# Nanobody variants against a bacterial carbonic anhydrase

Target, a bacterial carbonic anhydrase: MRDTKKILIITDIIDYSNKLQKYIKLYGEENIFNIQIANLTITDPFDEIMKSIIVSIYEYNIKDIVFLKSGLNISYSEKRIKRNSIIEYHFKNCSPEFFKSTLDDWFLDDSVENSVEIVKYHPLIPNDVNILIK

Starting nanobody, numbered sequentially along the chain: EVQLVESGGRLVRTGGSLRLSCAASGSSISNILVGWFRQAPGKEREVVALIFRPLGKKWHADFVKGRFTISRDNAKNTVYLQMNSLKPEDTAVYYCAAEDKEERRFYWGQGTQVTVSS

In silico complex, binder last:
């Protein structure tokens, strides 16, 4: 089998087309696998996001994973605070008691470094997978 | 080589609390993934909680969330499992386990028995 270098790029749901275009140019679009994750946050090592990452690694022999940070530095926290407030406002019209633990989980401020830690040291992730934050 | 020794398992009543300890030697717990697992008679071993290196991110299985808390004391090279609101379903042998990712090896303790009576 020809050893074609394939890369997994993990992005936020916000548009990063300039950064992602660099990788498309370097690797070729057919060699880039992209998973979009809100806030680049992984907290559960056994959820569907982690399953997708693990399966992708083994299916495509991926050796490089890049967590691609937003190019919007200055207002990232402010945008997240505004979004969370809007979500919370709409949940006040539901049964807030039922959804409170869900909102608390969604609003946890985990760093990208925590997500990388969970992936890098996951028992099912091979040691030769290189993980970068860019 | 990492060696792990669990302690603290005993008989407790439903609703009670118990703290398990896992003393590690041979490697610093800040450099390895450590977790608590349990195995009830006739059932498969299942993961209860994990603590990741080096940042110490914690994870708990849904069936213990809010009741059990994993923690570590790097100075004592020891990992703990605080178990509150115990149920008869929590009866099992509890194992501490550690992964050395560089060696690709898991290390297990001998286990400690927890029995929850009604």

All structures and binding effects here are computed rather than measured, so they may be mistaken.

## CDR3 and CDR2 in the starting design

Round 1 tries E99W in CDR3, which seems to hurt predicted binding. The binder's Glu99 only grazes target Tyr121 and Pro123, and the tryptophan variant cannot be placed reliably on the target. The large indole ring may not fit here, and the starting design remains the running best.

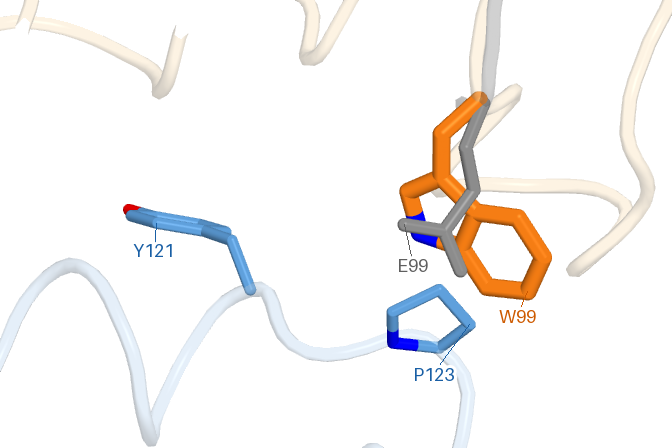
E99W laid onto the earlier design's pose, with the old side chain in gray, the new one in orange and target Tyr121 and Pro123 in blue. Dashes in these pictures mark polar contacts in a single prediction; the description keeps to bonds found in a majority of the models.

In round 2, the predicted effect of F52Y in CDR2, judged against the running best, is a large reduction in binding. The binder's Phe52 nestles among target Pro45, Glu117, Ile118 and Tyr121, while the variant has no dependable bound structure. Tyrosine adds only a hydroxyl, which suggests that this largely nonpolar patch lacks either room or a partner for it.

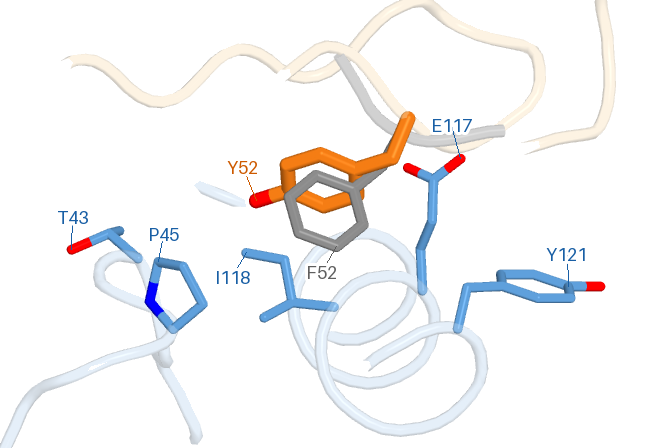
F52Y laid onto the earlier design's pose, beside target Thr43, Pro45, Glu117, Ile118 and Tyr121.

Round 3's edit, G56Y in CDR2, gives a binder predicted to be much looser than the running best. Gly56 just brushes target Glu117, and how the tyrosine variant would sit is unclear. Glycine permits backbone angles that other residues resist, so the loop may need it to keep its shape.

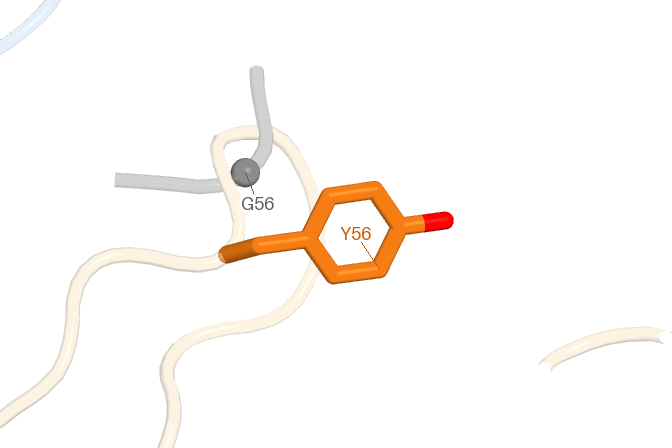
G56Y, with no target residue near enough to be drawn.

Under K101V in round 4, predicted binding is worse. Lys101, in the binder's CDR3, hydrogen-bonds to the backbone of target His122 and Ile125, and rests against target Asn127, to which its own backbone also bonds. The variant yields no trustworthy pose, but a short, branched valine probably cannot reach as far. None of these edits is carried forward.

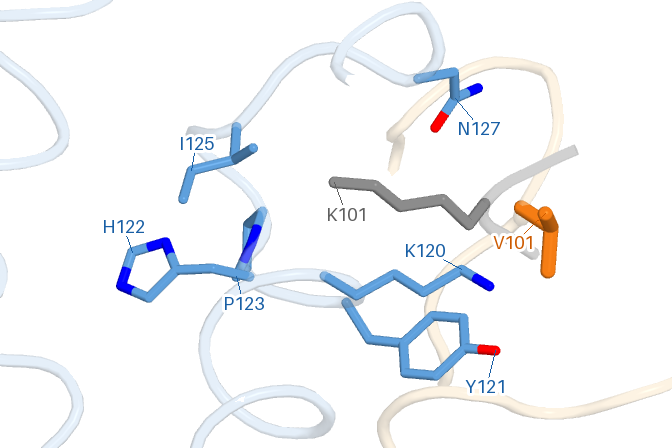
K101V with target Lys120, Tyr121, His122, Pro123, Ile125 and Asn127.

## CDR2 and CDR1 beside target Tyr121

Round 5 tries R53G in CDR2, which seems to help predicted binding greatly. The binder's Arg53 lies against target Tyr121, whereas Gly53 only skims it and Glu117. Binder Lys57 gains packing against target Glu117, while binder Trp59 loses its hydrogen bond and packing with target Asp44, and the Lys101 backbone loses its bond to target Asn127.

These contacts alone do not explain so large a gain. Removing the side chain may let CDR2 settle against the target helix that carries Glu117 and Tyr121. The R53G variant becomes the running best.

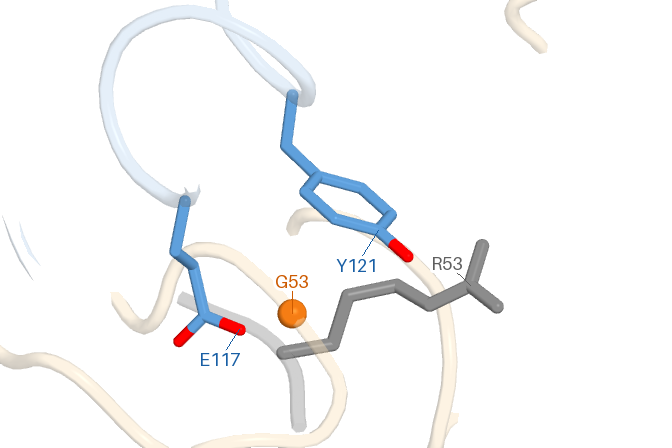
R53G with target Glu117 and Tyr121.

In round 6, the computed effect of I32Y in CDR1 on binding is about neutral. Ile32 has no lasting contact with the target, and Tyr32 reaches only the edge of target Tyr121. Binder Trp59 recovers its contacts with target Asp44, and Lys101 gains a bond to the backbone of target Lys120. However, target Glu117 loses its packing with binder Phe52 and its bonds to the Gly56 and Lys57 backbone. The changes may cancel, and the edit is not kept.

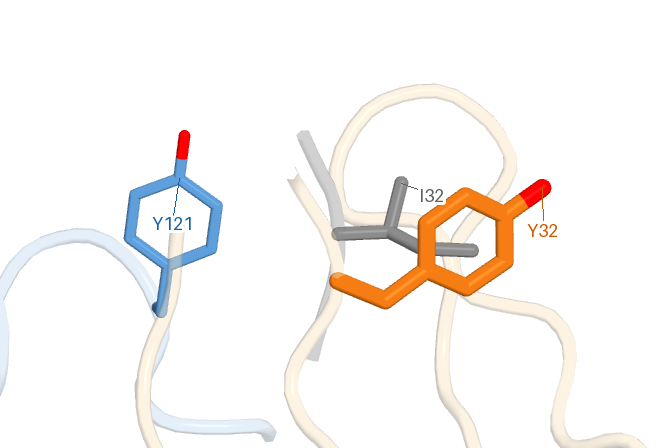
I32Y with target Tyr121.

## CDR3 along the target's His122 to Asn127 loop

Round 7's edit, R104K in CDR3, gives a binder predicted to be on par with the running best. Arg104 bonds to target Asn127 in the starting design, but in the running best it only grazes target Tyr58 and Pro126. Lys104 makes no persistent contact, while binder Trp59 again bonds and packs with target Asp44. One flexible, positive side chain appears to serve as well as the other, and Arg104 stays.

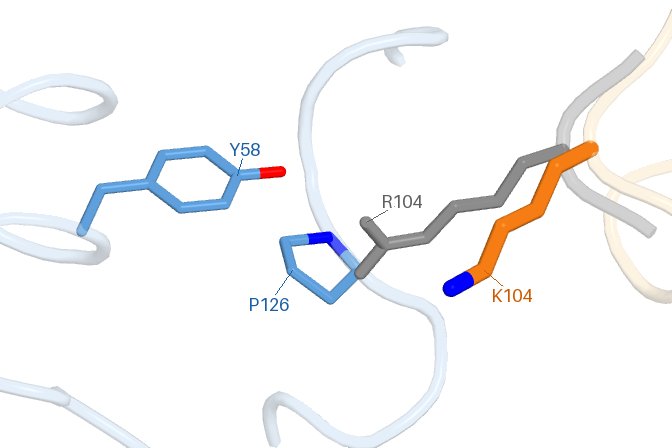
R104K with target Tyr58 and Pro126.

Under R104F in round 8, predicted binding is far worse. Arg104's faint contacts offer little explanation, and the variant cannot be positioned with confidence. Since lysine is tolerated, this peripheral site may need a charged, water-compatible side chain rather than a rigid hydrophobic ring.

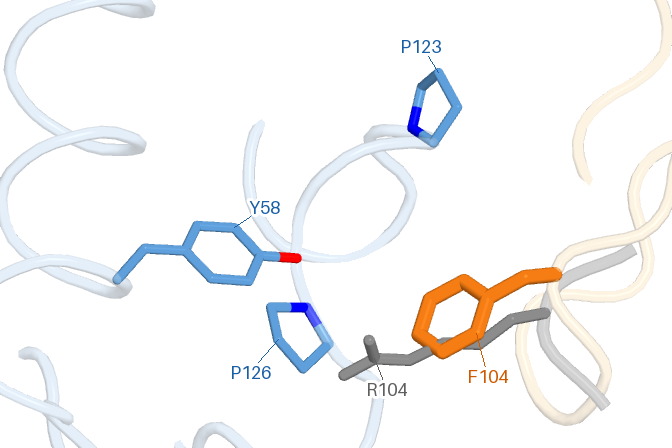
R104F with target Tyr58, Pro123 and Pro126.

Round 9 tries F106W in CDR3, which seems neutral for predicted binding. Both rings lie against target Pro123, a common pairing of aromatic residues with proline. Binder Lys101 adds packing with target Tyr121 and a backbone bond to Asn127, with no evident benefit. Phenylalanine probably covers the proline well enough, and it is retained.

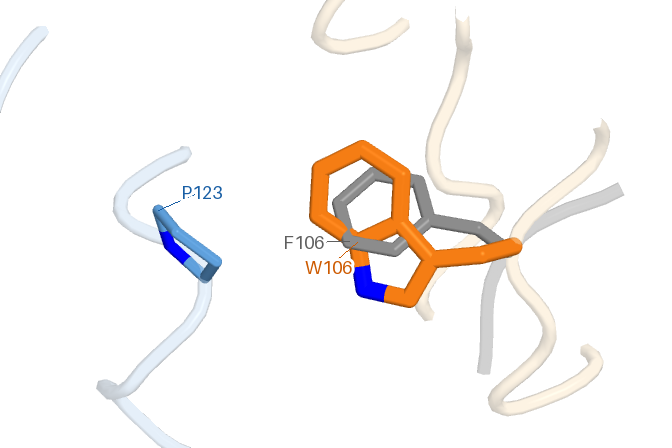
F106W with target Pro123.

In round 10, the predicted effect of E99H on binding, judged against the running best, is an improvement. The old and new side chains both sit against target Pro123, and binder Lys101 gains a hydrogen bond to the backbone of target Lys120. A compact, mostly uncharged ring may suit the proline better than a carboxylate does, without the bulk of the tryptophan in round 1. E99H joins R53G in the running best.

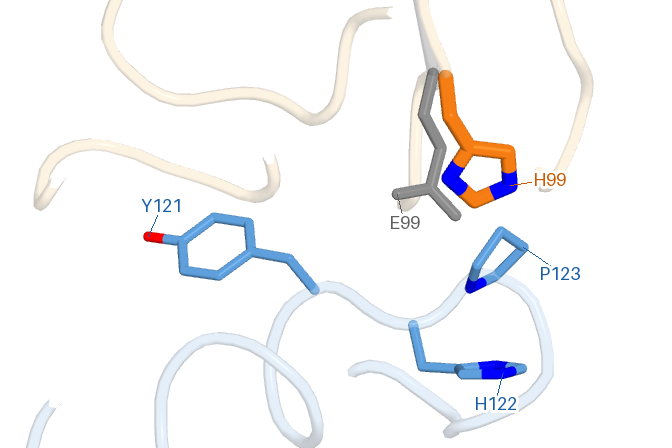
E99H with target Tyr121, His122 and Pro123.

Round 11's edit, K101M, gives a binder expected to hold about as tightly as the running best. Lysine's bonds to the backbone of target Lys120, His122 and Ile125 disappear, as does its packing with Asn127. Methionine instead leans on target Lys120 and Tyr121, and its backbone bonds to Asn127. Alongside the valine result on the starting design, this suggests that a long, unbranched side chain matters more than charge. Lys101 stays.

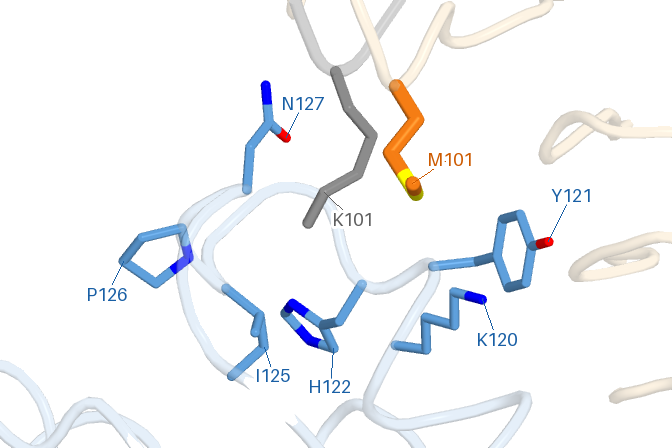
K101M with target Lys120, Tyr121, His122, Ile125, Pro126 and Asn127.

## The CDR2 backbone at target Glu117

Under G53V in round 12, predicted binding is far worse. In the running best, the Gly53 backbone hydrogen-bonds to target Glu117. Val53 gives up that bond and presses on target Tyr121, and binder Lys57 no longer packs with Glu117. New contacts from binder Leu50 to target Phe46 and from binder Phe52 to Tyr121 apparently fail to compensate.

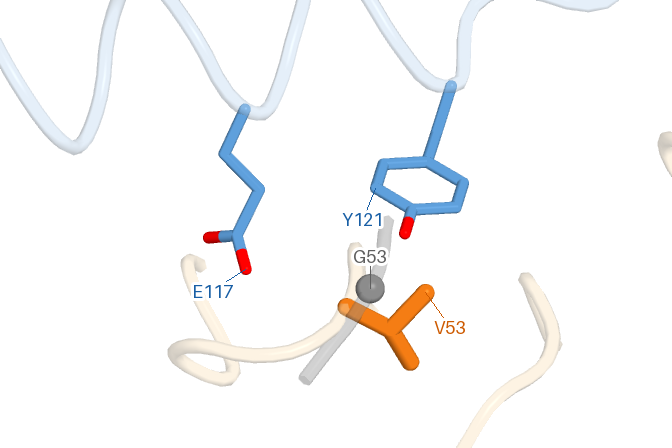
G53V with target Glu117 and Tyr121.

Round 13 tries G53W, which seems to hurt predicted binding severely. Trp53 makes only glancing contact with target Glu117 and Tyr121. The backbone bond is lost again, and binder Leu50, Phe52 and Lys57 change contacts just as they do with valine. Arginine, valine and tryptophan differ widely, yet all fare much worse than glycine, so a side chain here probably displaces the loop.

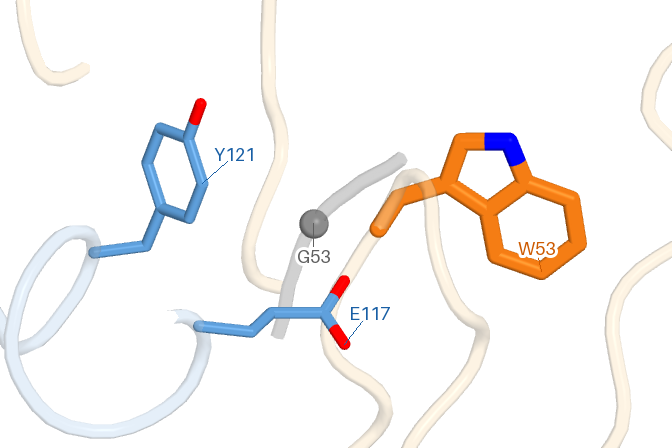
G53W with target Glu117 and Tyr121.

## CDR3 and CDR1 near target Asn127 and Tyr121

In round 14, the modelled effect of E102D in CDR3 on binding is roughly neutral. Glu102 hardly meets target Asn127, while the shorter Asp102 hydrogen-bonds to it. An exposed bond competes with water, which may be why it adds so little. The edit is not carried forward.

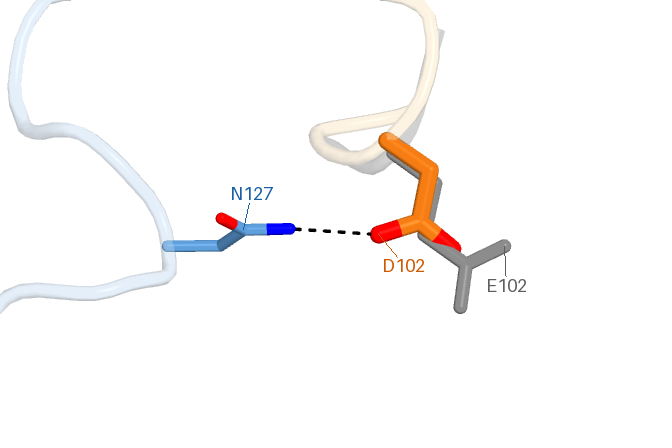
E102D with target Asn127.

Round 15's edit, I32V in CDR1, gives a binder predicted to be level with the running best. Both side chains only brush target Tyr121. With tyrosine also tolerated, position 32 appears to contribute little, and Ile32 stays.

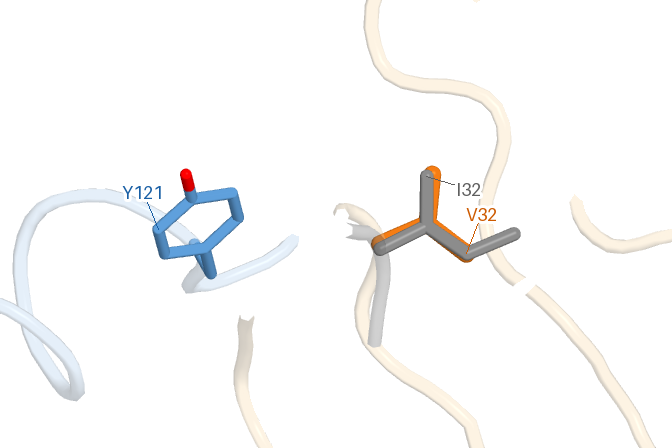
I32V with target Tyr121.

## CDR2 at target Pro45 and Ile118

Under F52Y in round 16, now alongside R53G and E99H, predicted binding is far worse. Tyr52 keeps phenylalanine's packing with target Pro45 and Ile118 but not with Glu117, and binder Lys57 loses both its backbone bond and its packing there. The outcome matches round 2, and suggests that accommodating the hydroxyl disturbs the fit of CDR2 against the helix. Phe52 stays.

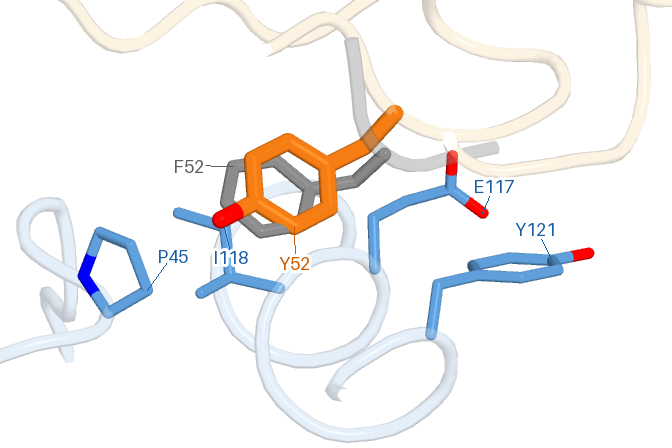
F52Y with target Pro45, Glu117, Ile118 and Tyr121.

## The whole interface

The best design of the series carries R53G and E99H. It is predicted to bind far better than the start, and its interface is modelled with moderate confidence.

Its sequence: EVQLVESGGRLVRTGGSLRLSCAASGSSISNILVGWFRQAPGKEREVVALIFGPLGKKWHADFVKGRFTISRDNAKNTVYLQMNSLKPEDTAVYYCAAHDKEERRFYWGQGTQVTVSS

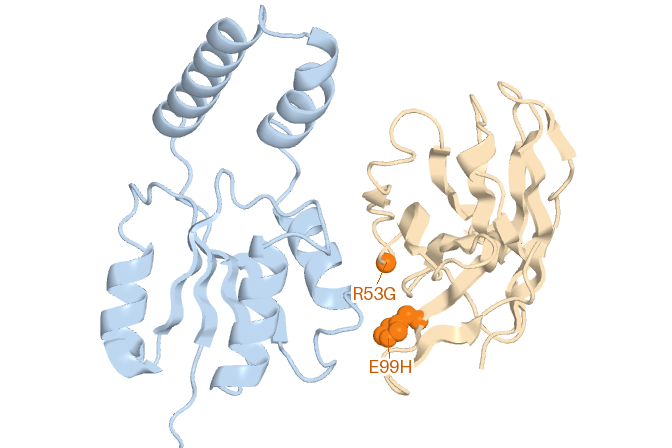
The final complex, with the target in pale blue, the binder in pale orange and the edited residues Gly53 and His99 as orange spheres.

The predictions favor a CDR2 that lies close along the target helix, where the backbones of binder Gly53, Leu55, Gly56 and Lys57 hydrogen-bond to target Glu117. Glycine is preferred at 53 and 56, and phenylalanine at 52 against target Pro45 and Ile118. Several positions left unedited also make contact in the model: binder Val47 and Trp59 cover target Phe46, Trp59 bonds to target Asp44, and binder Lys57 and Lys65 form salt bridges with target Asp110 and Asp105, respectively.

In CDR3, they favor a compact histidine at 99 and an aromatic ring at 106, both against target Pro123. Position 101 does best with a long, flexible lysine or methionine, and 104 with arginine or lysine, while 102 and CDR1 position 32 tolerate the edits tried. The predictions argue against a hydroxyl on the ring at 52, a side chain at 53, tyrosine at 56, tryptophan at 99, valine at 101 and phenylalanine at 104.